# A nanobody against an anti-sigma factor antagonist

The starting design is a nanobody that sits across a helix and a neighboring strand of its target, an anti-sigma factor antagonist from Actinomycetes.

Target sequence: MHIRGDHAEVVVGGRLDVHSAADARTVLHAAVDAGVGDLLLDLSELDFWDATGLGVIMGVHRRAGRAGRRLVLRGVPPQLQRLLVATRLHRILAFEGGLAAESLPRV

Starting nanobody: QWQLVESGGGLVQAGGSLRLSCTASGFTFSIYNFGWYRQTAGNEREWVAFISSGGYTLYADSVKGRFTISRDNAKNTVYLQMNSLKPEDTAVYYCAARLGDRGPESWGQGTPVTVSS

Predicted complex (target, then binder):
């Protein structure tokens, strides 16, 4: 896992899974606590995730909400986007520019 | 028993550099996360930099590229290297310790930094 950014924008790349979840949660929660307004989480460099990694994202969403901030996702990998839609978590999470059309029903 | 002491502040000309230190007393320094904060009179403390127990770092946009946070677990010390200092960096600088996901649990007394133009 690699992670970089500030209180307004964080990039998480590589693996977000059971082995990296504690580090990712620590850094992302610190970013939430350090700022105001939207927190942009860029996942465009993410190669792999598991259920524990998804739990980190949902935990950041909840912590942001408690701080009066909104978590906004950017660059969600297509397979993760499909999972978020299938589990209806896309109704809870915010996305920069919305969801990719390929994952939504048409007509 | 857990105590944080900041040092290394002072008066410096714009464009100059300072290195702040934050020394902790306690057995479990290596599992703590640390942050640097700064405060001007009449304002809330502003977050500056963060370092996790795993060595991951974050920086406020206003200091990115100029400031570097680091830690030395053998010395129970966190550092803030401040380069290319500007008058707007003038503040009292505080370090804070955090365990896990919690907010700051312990604060130092602060070290004043003045940057003159």
């Amino acid at each position: 896992m690699h992670i970089r950014g500030d209180h307004a924008e964080v990039v998480v790349g590589g693996r977000l899974d059971v082995h990296s979840a504690a580090d990712a949660r620590t850094v992302l929660h610190a970013a939430v606590d350090a700022g105001v307004g939207d927190l942009l989480l860029d996942l465009s460099e993410l190669d792999f995730w598991d259920a524990t990694g998804l739990g980190v994202i949902m935990g950041v969403h909840r912590r942001a909400g408690r701080a009066g901030r909104r978590l906004v996702l950017r660059g969600v990998p297509p397979q993760l986007q499909r999972l978020l839609v299938a589990t209806r978590l896309h109704r809870i999470l915010a996305f920069e520019g919305g969801l990719a059309a390929e994952s939504l029903p048409r007509v | 028993q857990w105590q944080l002491v900041e040092s290394g502040g002072g008066l410096v000309q714009a464009g100059g550099s300072l290195r702040l230190s934050c020394t902790a007393s306690g057995f479990t320094f290596s599992i703590y996360n640390f942050g640097w904060y700064r405060q001007t009179a009449g304002n809330e403390r502003e977050w500056v930099a963060f370092i996790s127990s795993g060595g991951y770092t974050l920086y406020a946009d206003s200091v990115k590229g100029r400031f570097t946070i680091s830690r030395d677990n053998a010395k129970n010390t966190v550092y803030l290297q401040m380069n290319s200092l500007k008058p707007e960096d003038t503040a009292v600088y505080y370090c804070a310790a955090r365990l896990g996901d919690r907010g700051p649990e312990s604060w130092g007394q602060g070290t004043p930094v003045t940057v003159s133009s």

The binder's CDR2 residues Phe50, Tyr56 and Leu58 gather around Val27 on the target helix. CDR3 reaches target His29, Asp33 and Arg63, while framework Trp47 and Lys64 meet target His7 and Asp6, respectively. Numbering runs sequentially along each chain and follows no antibody scheme.

Every structure and outcome here is computed, and none is measured in a laboratory. Each step mutates the working design, the best nanobody so far, and is compared with it.

## CDR3 at the helix

What happens with Arg98Leu and Asp101Trp together? Binder Arg98 touches target Ala30 and forms a salt bridge with Asp33; binder Asp101 lies against target His29 and has a backbone hydrogen bond with Arg63.

Prediction: The pair ranks far lower, and the nanobody cannot be placed reliably. Hydrophobic side chains probably suit this charged patch poorly, though the two effects cannot be separated.

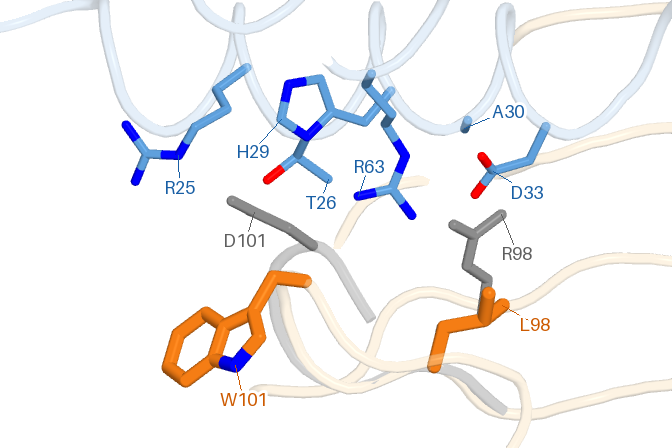
Arg98Leu and Asp101Trp are overlaid on the earlier pose, with old side chains gray, new ones orange, and target residues, including His29, Asp33 and Arg63, blue. These views use one predicted model apiece and draw its polar contacts as dashes; the text goes by what most predictions agree on, which may be fewer bonds.

## CDR2 and CDR1 around target Val27

How do Phe50Trp and Tyr56Phe fare together? Binder Phe50 rests on target Val27 and Ala30, and binder Tyr56 on target Met1, Ile3, Asp23 and Val27.

Prediction: The calculation strongly disfavors them and settles on no clear pose. Both positions remain aromatic, so ring size or the tyrosine hydroxyl may matter.

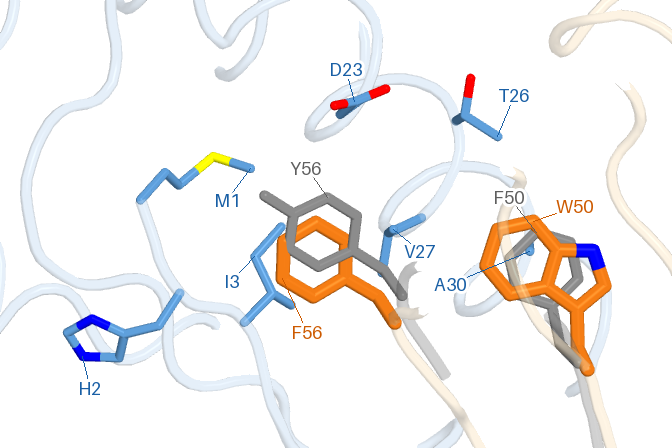
Phe50Trp and Tyr56Phe appear with target Met1, Ile3, Asp23, Val27 and Ala30.

What does Phe50Val do in place of the ring that covers target Val27 and Ala30?

Prediction: It is expected to impair binding severely, and the pose becomes uncertain. Valine is hydrophobic too, but probably too short to reach these small target side chains.

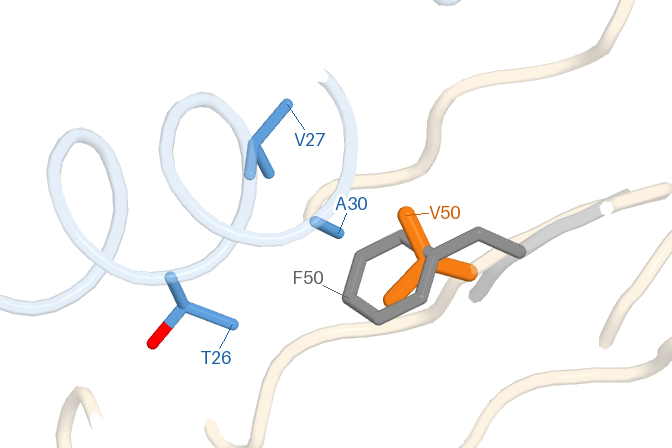
Phe50Val is shown beside target Thr26, Val27 and Ala30.

Binder Ser52 only grazes target Thr26 and Val27. What follows from Ser52Met?

Prediction: The variant ranks far lower, with no dependable placement. A residue with little contact may still have little room, and methionine could crowd the helix.

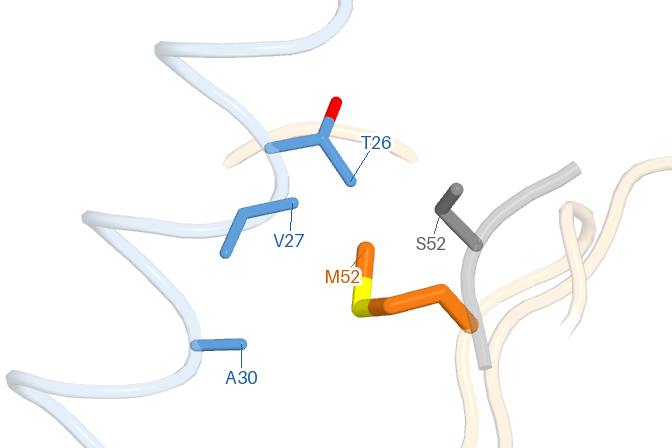
Ser52Met is drawn with target Thr26, Val27 and Ala30.

In CDR1, Asn33 makes only faint contact with target Thr26. How does Asn33Ser compare?

Prediction: The ranking is about the same, and Asn33 stays. Serine also just brushes Thr26. Elsewhere, binder Leu58 gains contact with target Arg4 and binder Lys64 loses its salt bridge to target Asp6, changes that may be minor or may cancel.

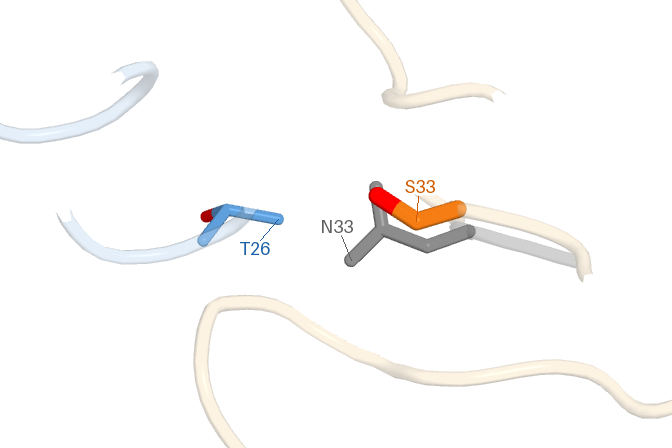
Asn33Ser appears next to target Thr26.

What if Asn33Gln, at the fringe of target Thr26, accompanies Phe50Trp, at the ring lying on target Val27 and Ala30?

Prediction: This combination is strongly disfavored and yields no trustworthy pose. Both variants containing Trp50 fare badly, which suggests excess bulk, although tryptophan is not tested alone.

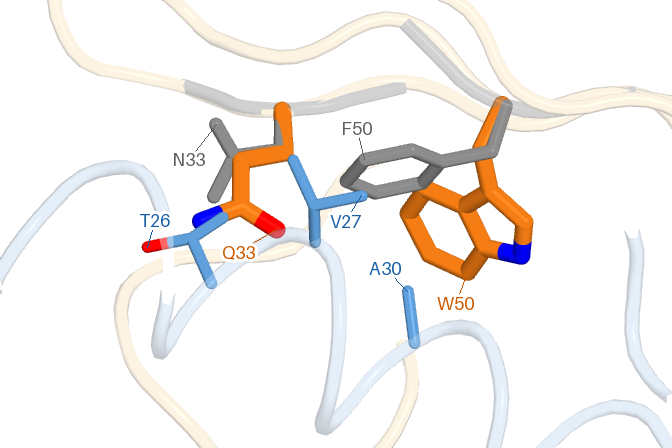
Asn33Gln and Phe50Trp are superimposed on the earlier pose near target Thr26, Val27 and Ala30.

What does Tyr56Phe do alone, removing the hydroxyl from the ring against target Met1, Ile3, Asp23 and Val27?

Prediction: It ranks lower, and its placement is uncertain. The hydroxyl may suit the polar surroundings of Asp23. The drop is smaller than when Phe50Trp accompanies it, suggesting that Trp50 carries its own cost.

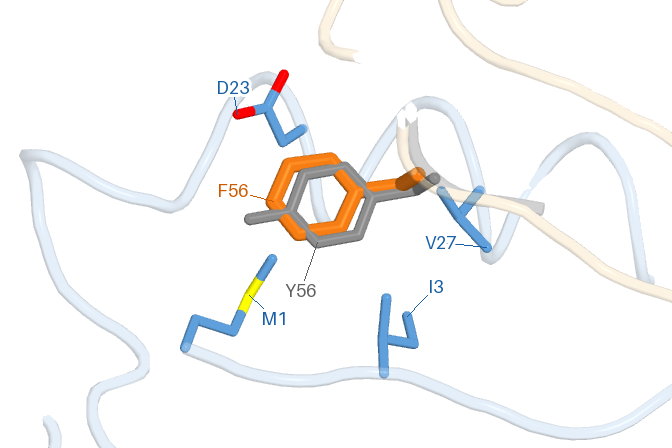
Tyr56Phe is shown among target Met1, Ile3, Asp23 and Val27.

## CDR3 beside target Asp33

Binder Arg98 touches target Ala30 and pairs with Asp33, but also lies near the target's positive Arg63. What is the effect of Arg98His?

Prediction: The mutation is predicted to impair binding, and no reliable pose emerges. Shorter and mostly neutral, histidine probably gives up a salt bridge worth more than any relief from repulsion.

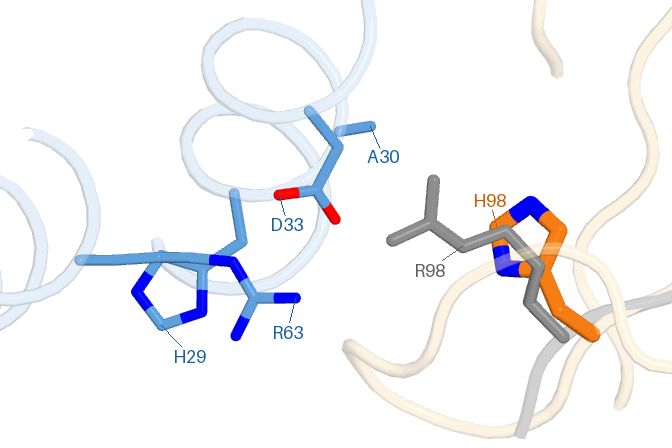
Arg98His appears with target His29, Ala30, Asp33 and Arg63.

## CDR2 along the target strand

How does Leu58Asp fare where leucine spans target Gly5 on the strand and Val27 and Ala31 on the helix?

Prediction: It ranks far lower, leaving the binding arrangement unresolved. The likely cost is burying a charge against a nonpolar surface that cannot replace the water around it.

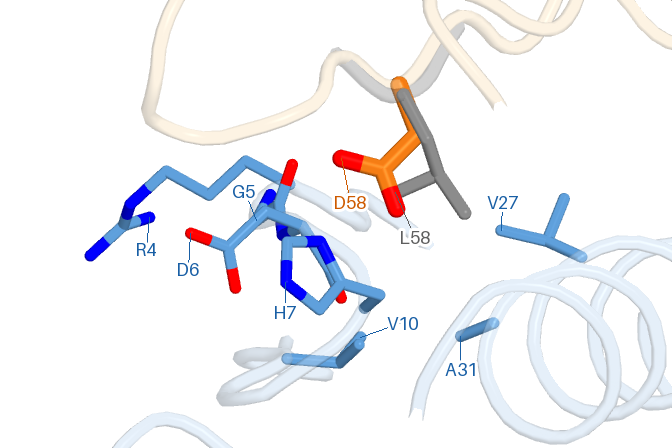
Leu58Asp is laid onto the earlier pose near target Gly5, Val27 and Ala31.

Binder Tyr59 skims target Gly5 and Asp6. What comes of Tyr59Phe?

Prediction: The ranking is essentially unchanged, so the mutation is not kept. Phenylalanine makes the same glancing contacts, suggesting that the hydroxyl contributes little here.

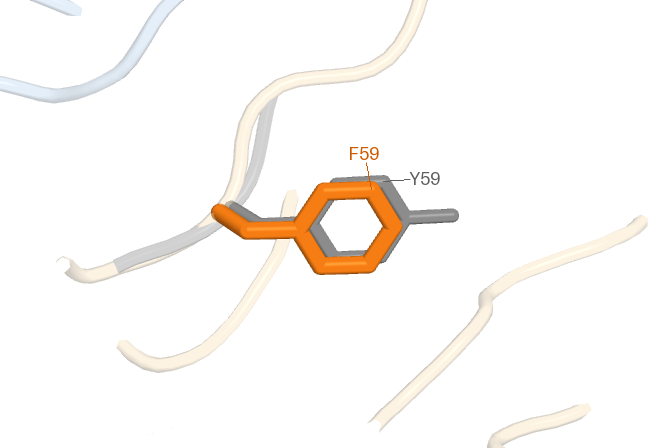
Tyr59Phe is shown with no target residue near enough to draw.

What about Tyr59Gln, at that same light contact with target Gly5 and Asp6?

Prediction: This mutation is expected to improve binding and joins the working design. The backbone of Gln59 forms a hydrogen bond with the backbone of target Gly5. The side chain's role is presumably indirect: replacing a bulky ring may let the main chains approach.

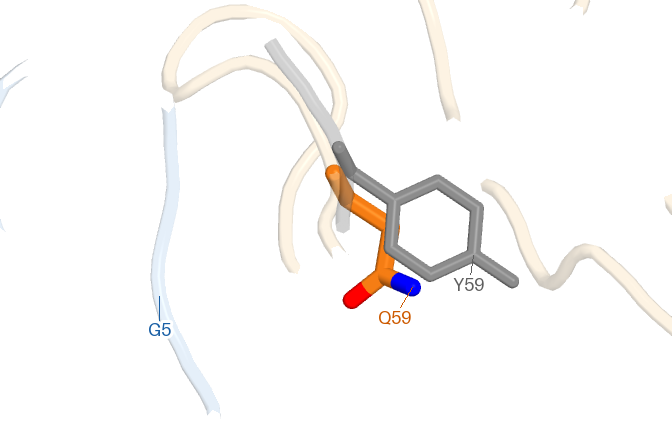
Tyr59Gln is drawn beside target Gly5.

## CDR3 and CDR2 at either end of the helix

Neither Gly103 nor Glu105 of the binder has a consistent target contact. What happens with Gly103Tyr and Glu105Asp?

Prediction: The pair ranks higher, and both are carried forward. Tyr103 lies against target Asp33, Asp105 has no lasting contact, and binder Leu58 now reaches target Arg4. The added packing may explain the gain, but this step alone cannot assign credit.

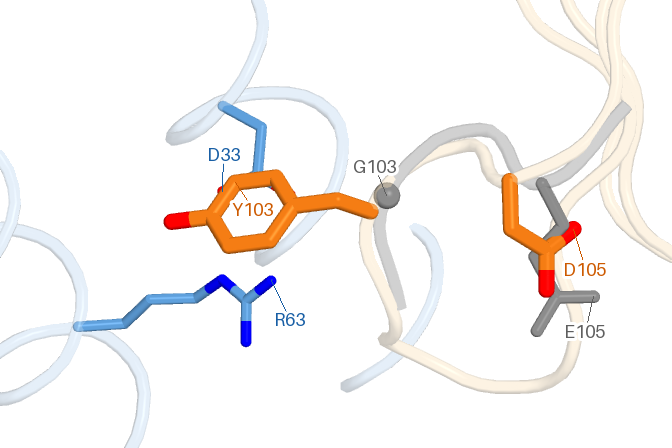
Gly103Tyr and Glu105Asp appear with target Asp33 and Arg63.

Binder Asp101 now both touches and hydrogen-bonds to target His29, alongside its backbone bond with target Arg63. How does Asp101Gly compare?

Prediction: The calculation disfavors it. Glycine keeps only a faint contact with Arg63, and binder Tyr103 loses its packing on target Asp33. Aspartate may therefore both engage His29 and steady the loop.

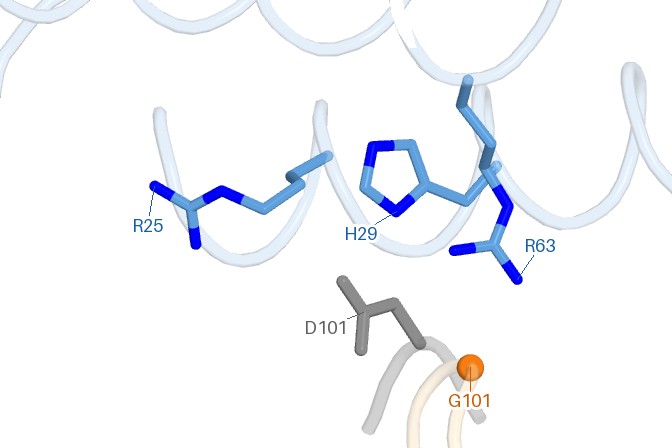
Asp101Gly is shown near target Arg25, His29 and Arg63.

What does Tyr56Lys do where the ring meets target Met1, Ile3, Val27 and the negative Asp23?

Prediction: It ranks far lower and cannot be positioned with confidence. Lysine could in principle pair with Asp23, but a flexible, charged chain is probably a poor substitute for a ring on this largely hydrophobic patch.

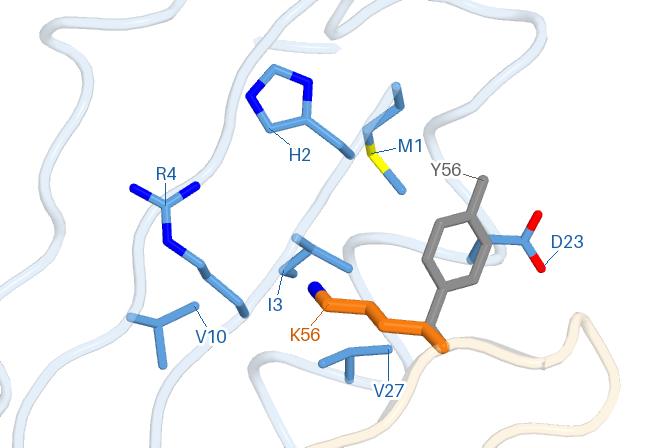
Tyr56Lys is overlaid on the earlier pose among target Met1, Ile3, Asp23 and Val27.

Binder Tyr103 rests against target Asp33. What follows from Tyr103Gly, with binder Asp105 left in place?

Prediction: The reversal is predicted to impair binding. Glycine makes no persistent contact, and binder Leu58 loses touch with target Arg4. This isolates a benefit from Tyr103, plausibly through packing or a firmer loop.

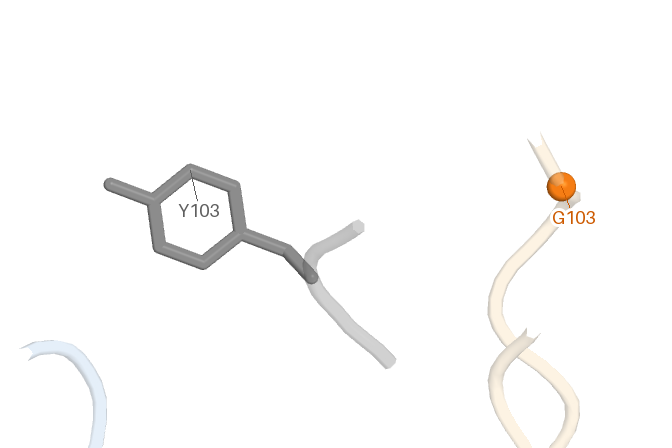
Tyr103Gly is shown with the old binder laid onto the new pose and no target residue close enough to draw.

How do Tyr56Asn and Arg102Glu fare together? The tyrosine covers target Met1, Ile3, Asp23 and Val27, while the arginine scarcely meets target Arg63.

Prediction: They are strongly disfavored. Asn56 keeps Ile3 and hydrogen-bonds to Asp23 but loses Met1 and Val27; Glu102 only grazes Arg63. Binder Ser52 and the backbone of binder Gly54 also gain hydrogen bonds to target Asp23, and binder Asn33 settles against target Thr26. These additions apparently cannot replace the ring, although Glu102 may share the blame.

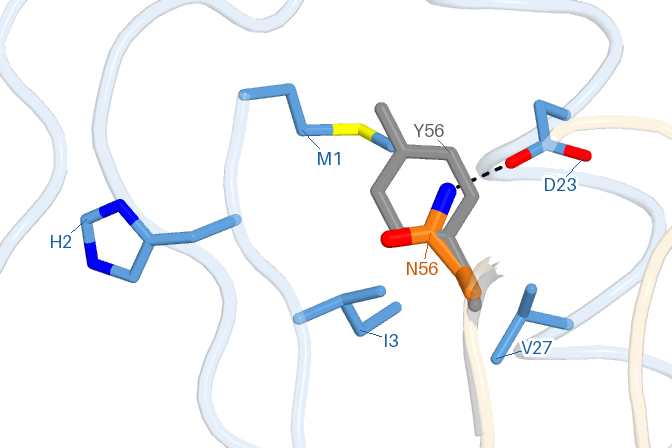
Tyr56Asn is drawn with target Met1, Ile3, Asp23 and Val27.

Binder Gly54 sits just within reach of target Asp23. What is the effect of Gly54Lys?

Prediction: The calculation favors it, and Lys54 enters the working design. It lies against Asp23 and forms a salt bridge with it. Lysine probably helps here because it adds a complementary charge while the binder's Tyr56 ring stays in place.

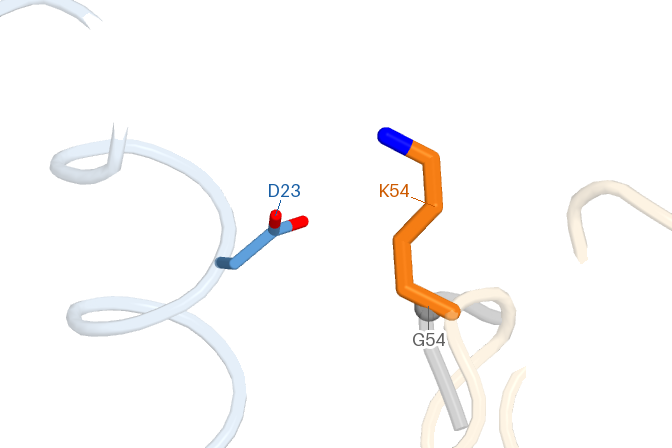
Gly54Lys appears beside target Asp23.

What happens with Asp101Arg, which reverses the charge of the residue hydrogen-bonded to target His29 and, through a backbone bond, to target Arg63?

Prediction: It ranks far lower. Arginine retains the His29 packing and the backbone bond but loses the hydrogen bond to His29. That loss, together with a positive charge near Arg63, may explain why it fares worse than glycine.

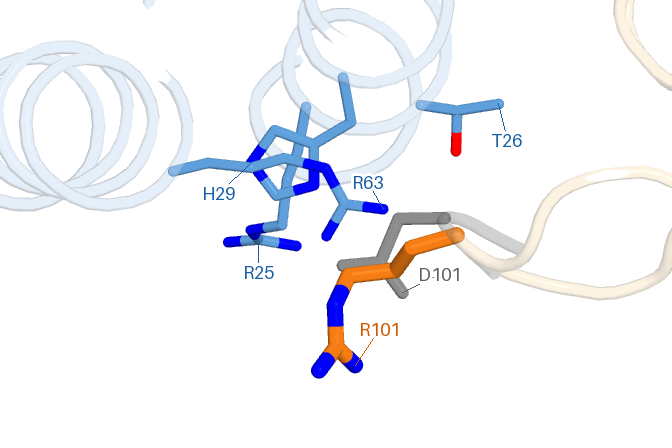
Asp101Arg is shown with target Arg25, Thr26, His29 and Arg63.

## The whole interface

The best design carries Gly54Lys, Tyr59Gln, Gly103Tyr and Glu105Asp. It ranks far higher than the start, and its interface is predicted with confidence.

Final nanobody: QWQLVESGGGLVQAGGSLRLSCTASGFTFSIYNFGWYRQTAGNEREWVAFISSKGYTLQADSVKGRFTISRDNAKNTVYLQMNSLKPEDTAVYYCAARLGDRYPDSWGQGTPVTVSS

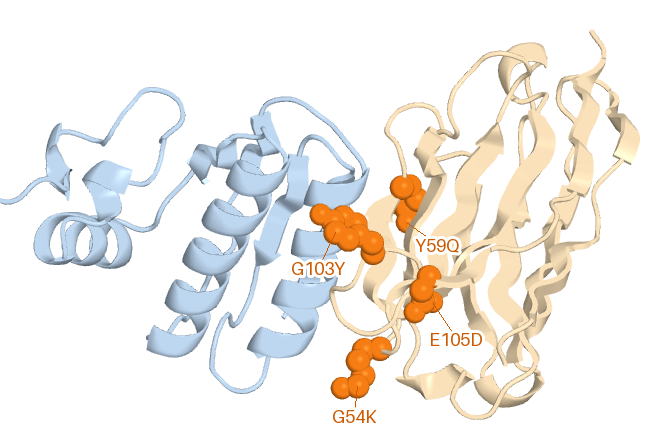
The final complex shows the target in pale blue and the binder in pale orange, with side chains that differ from the start as orange spheres.

The predictions favor a hydrophobic center around target Val27, supplied by binder Phe50, Tyr56 and Leu58, with Tyr56 keeping both ring and hydroxyl. Around it they favor matched polar partners: binder Lys54 for target Asp23, binder Arg98 for target Asp33, and binder Asp101 for target His29 and Arg63. At the edges, binder Gln59 allows a backbone bond to the target strand, and binder Tyr103 adds packing on the helix. Binder Asp105 has no demonstrated benefit of its own.

The calculations argue against shrinking binder position 50, and probably against enlarging it. They also disfavor a long side chain at 52, the charges tried at 56 and 58, histidine at 98, glycine at 101 or 103, and a positive charge at 101. Overall, they favor preserving the central packing and adding contacts from its rim.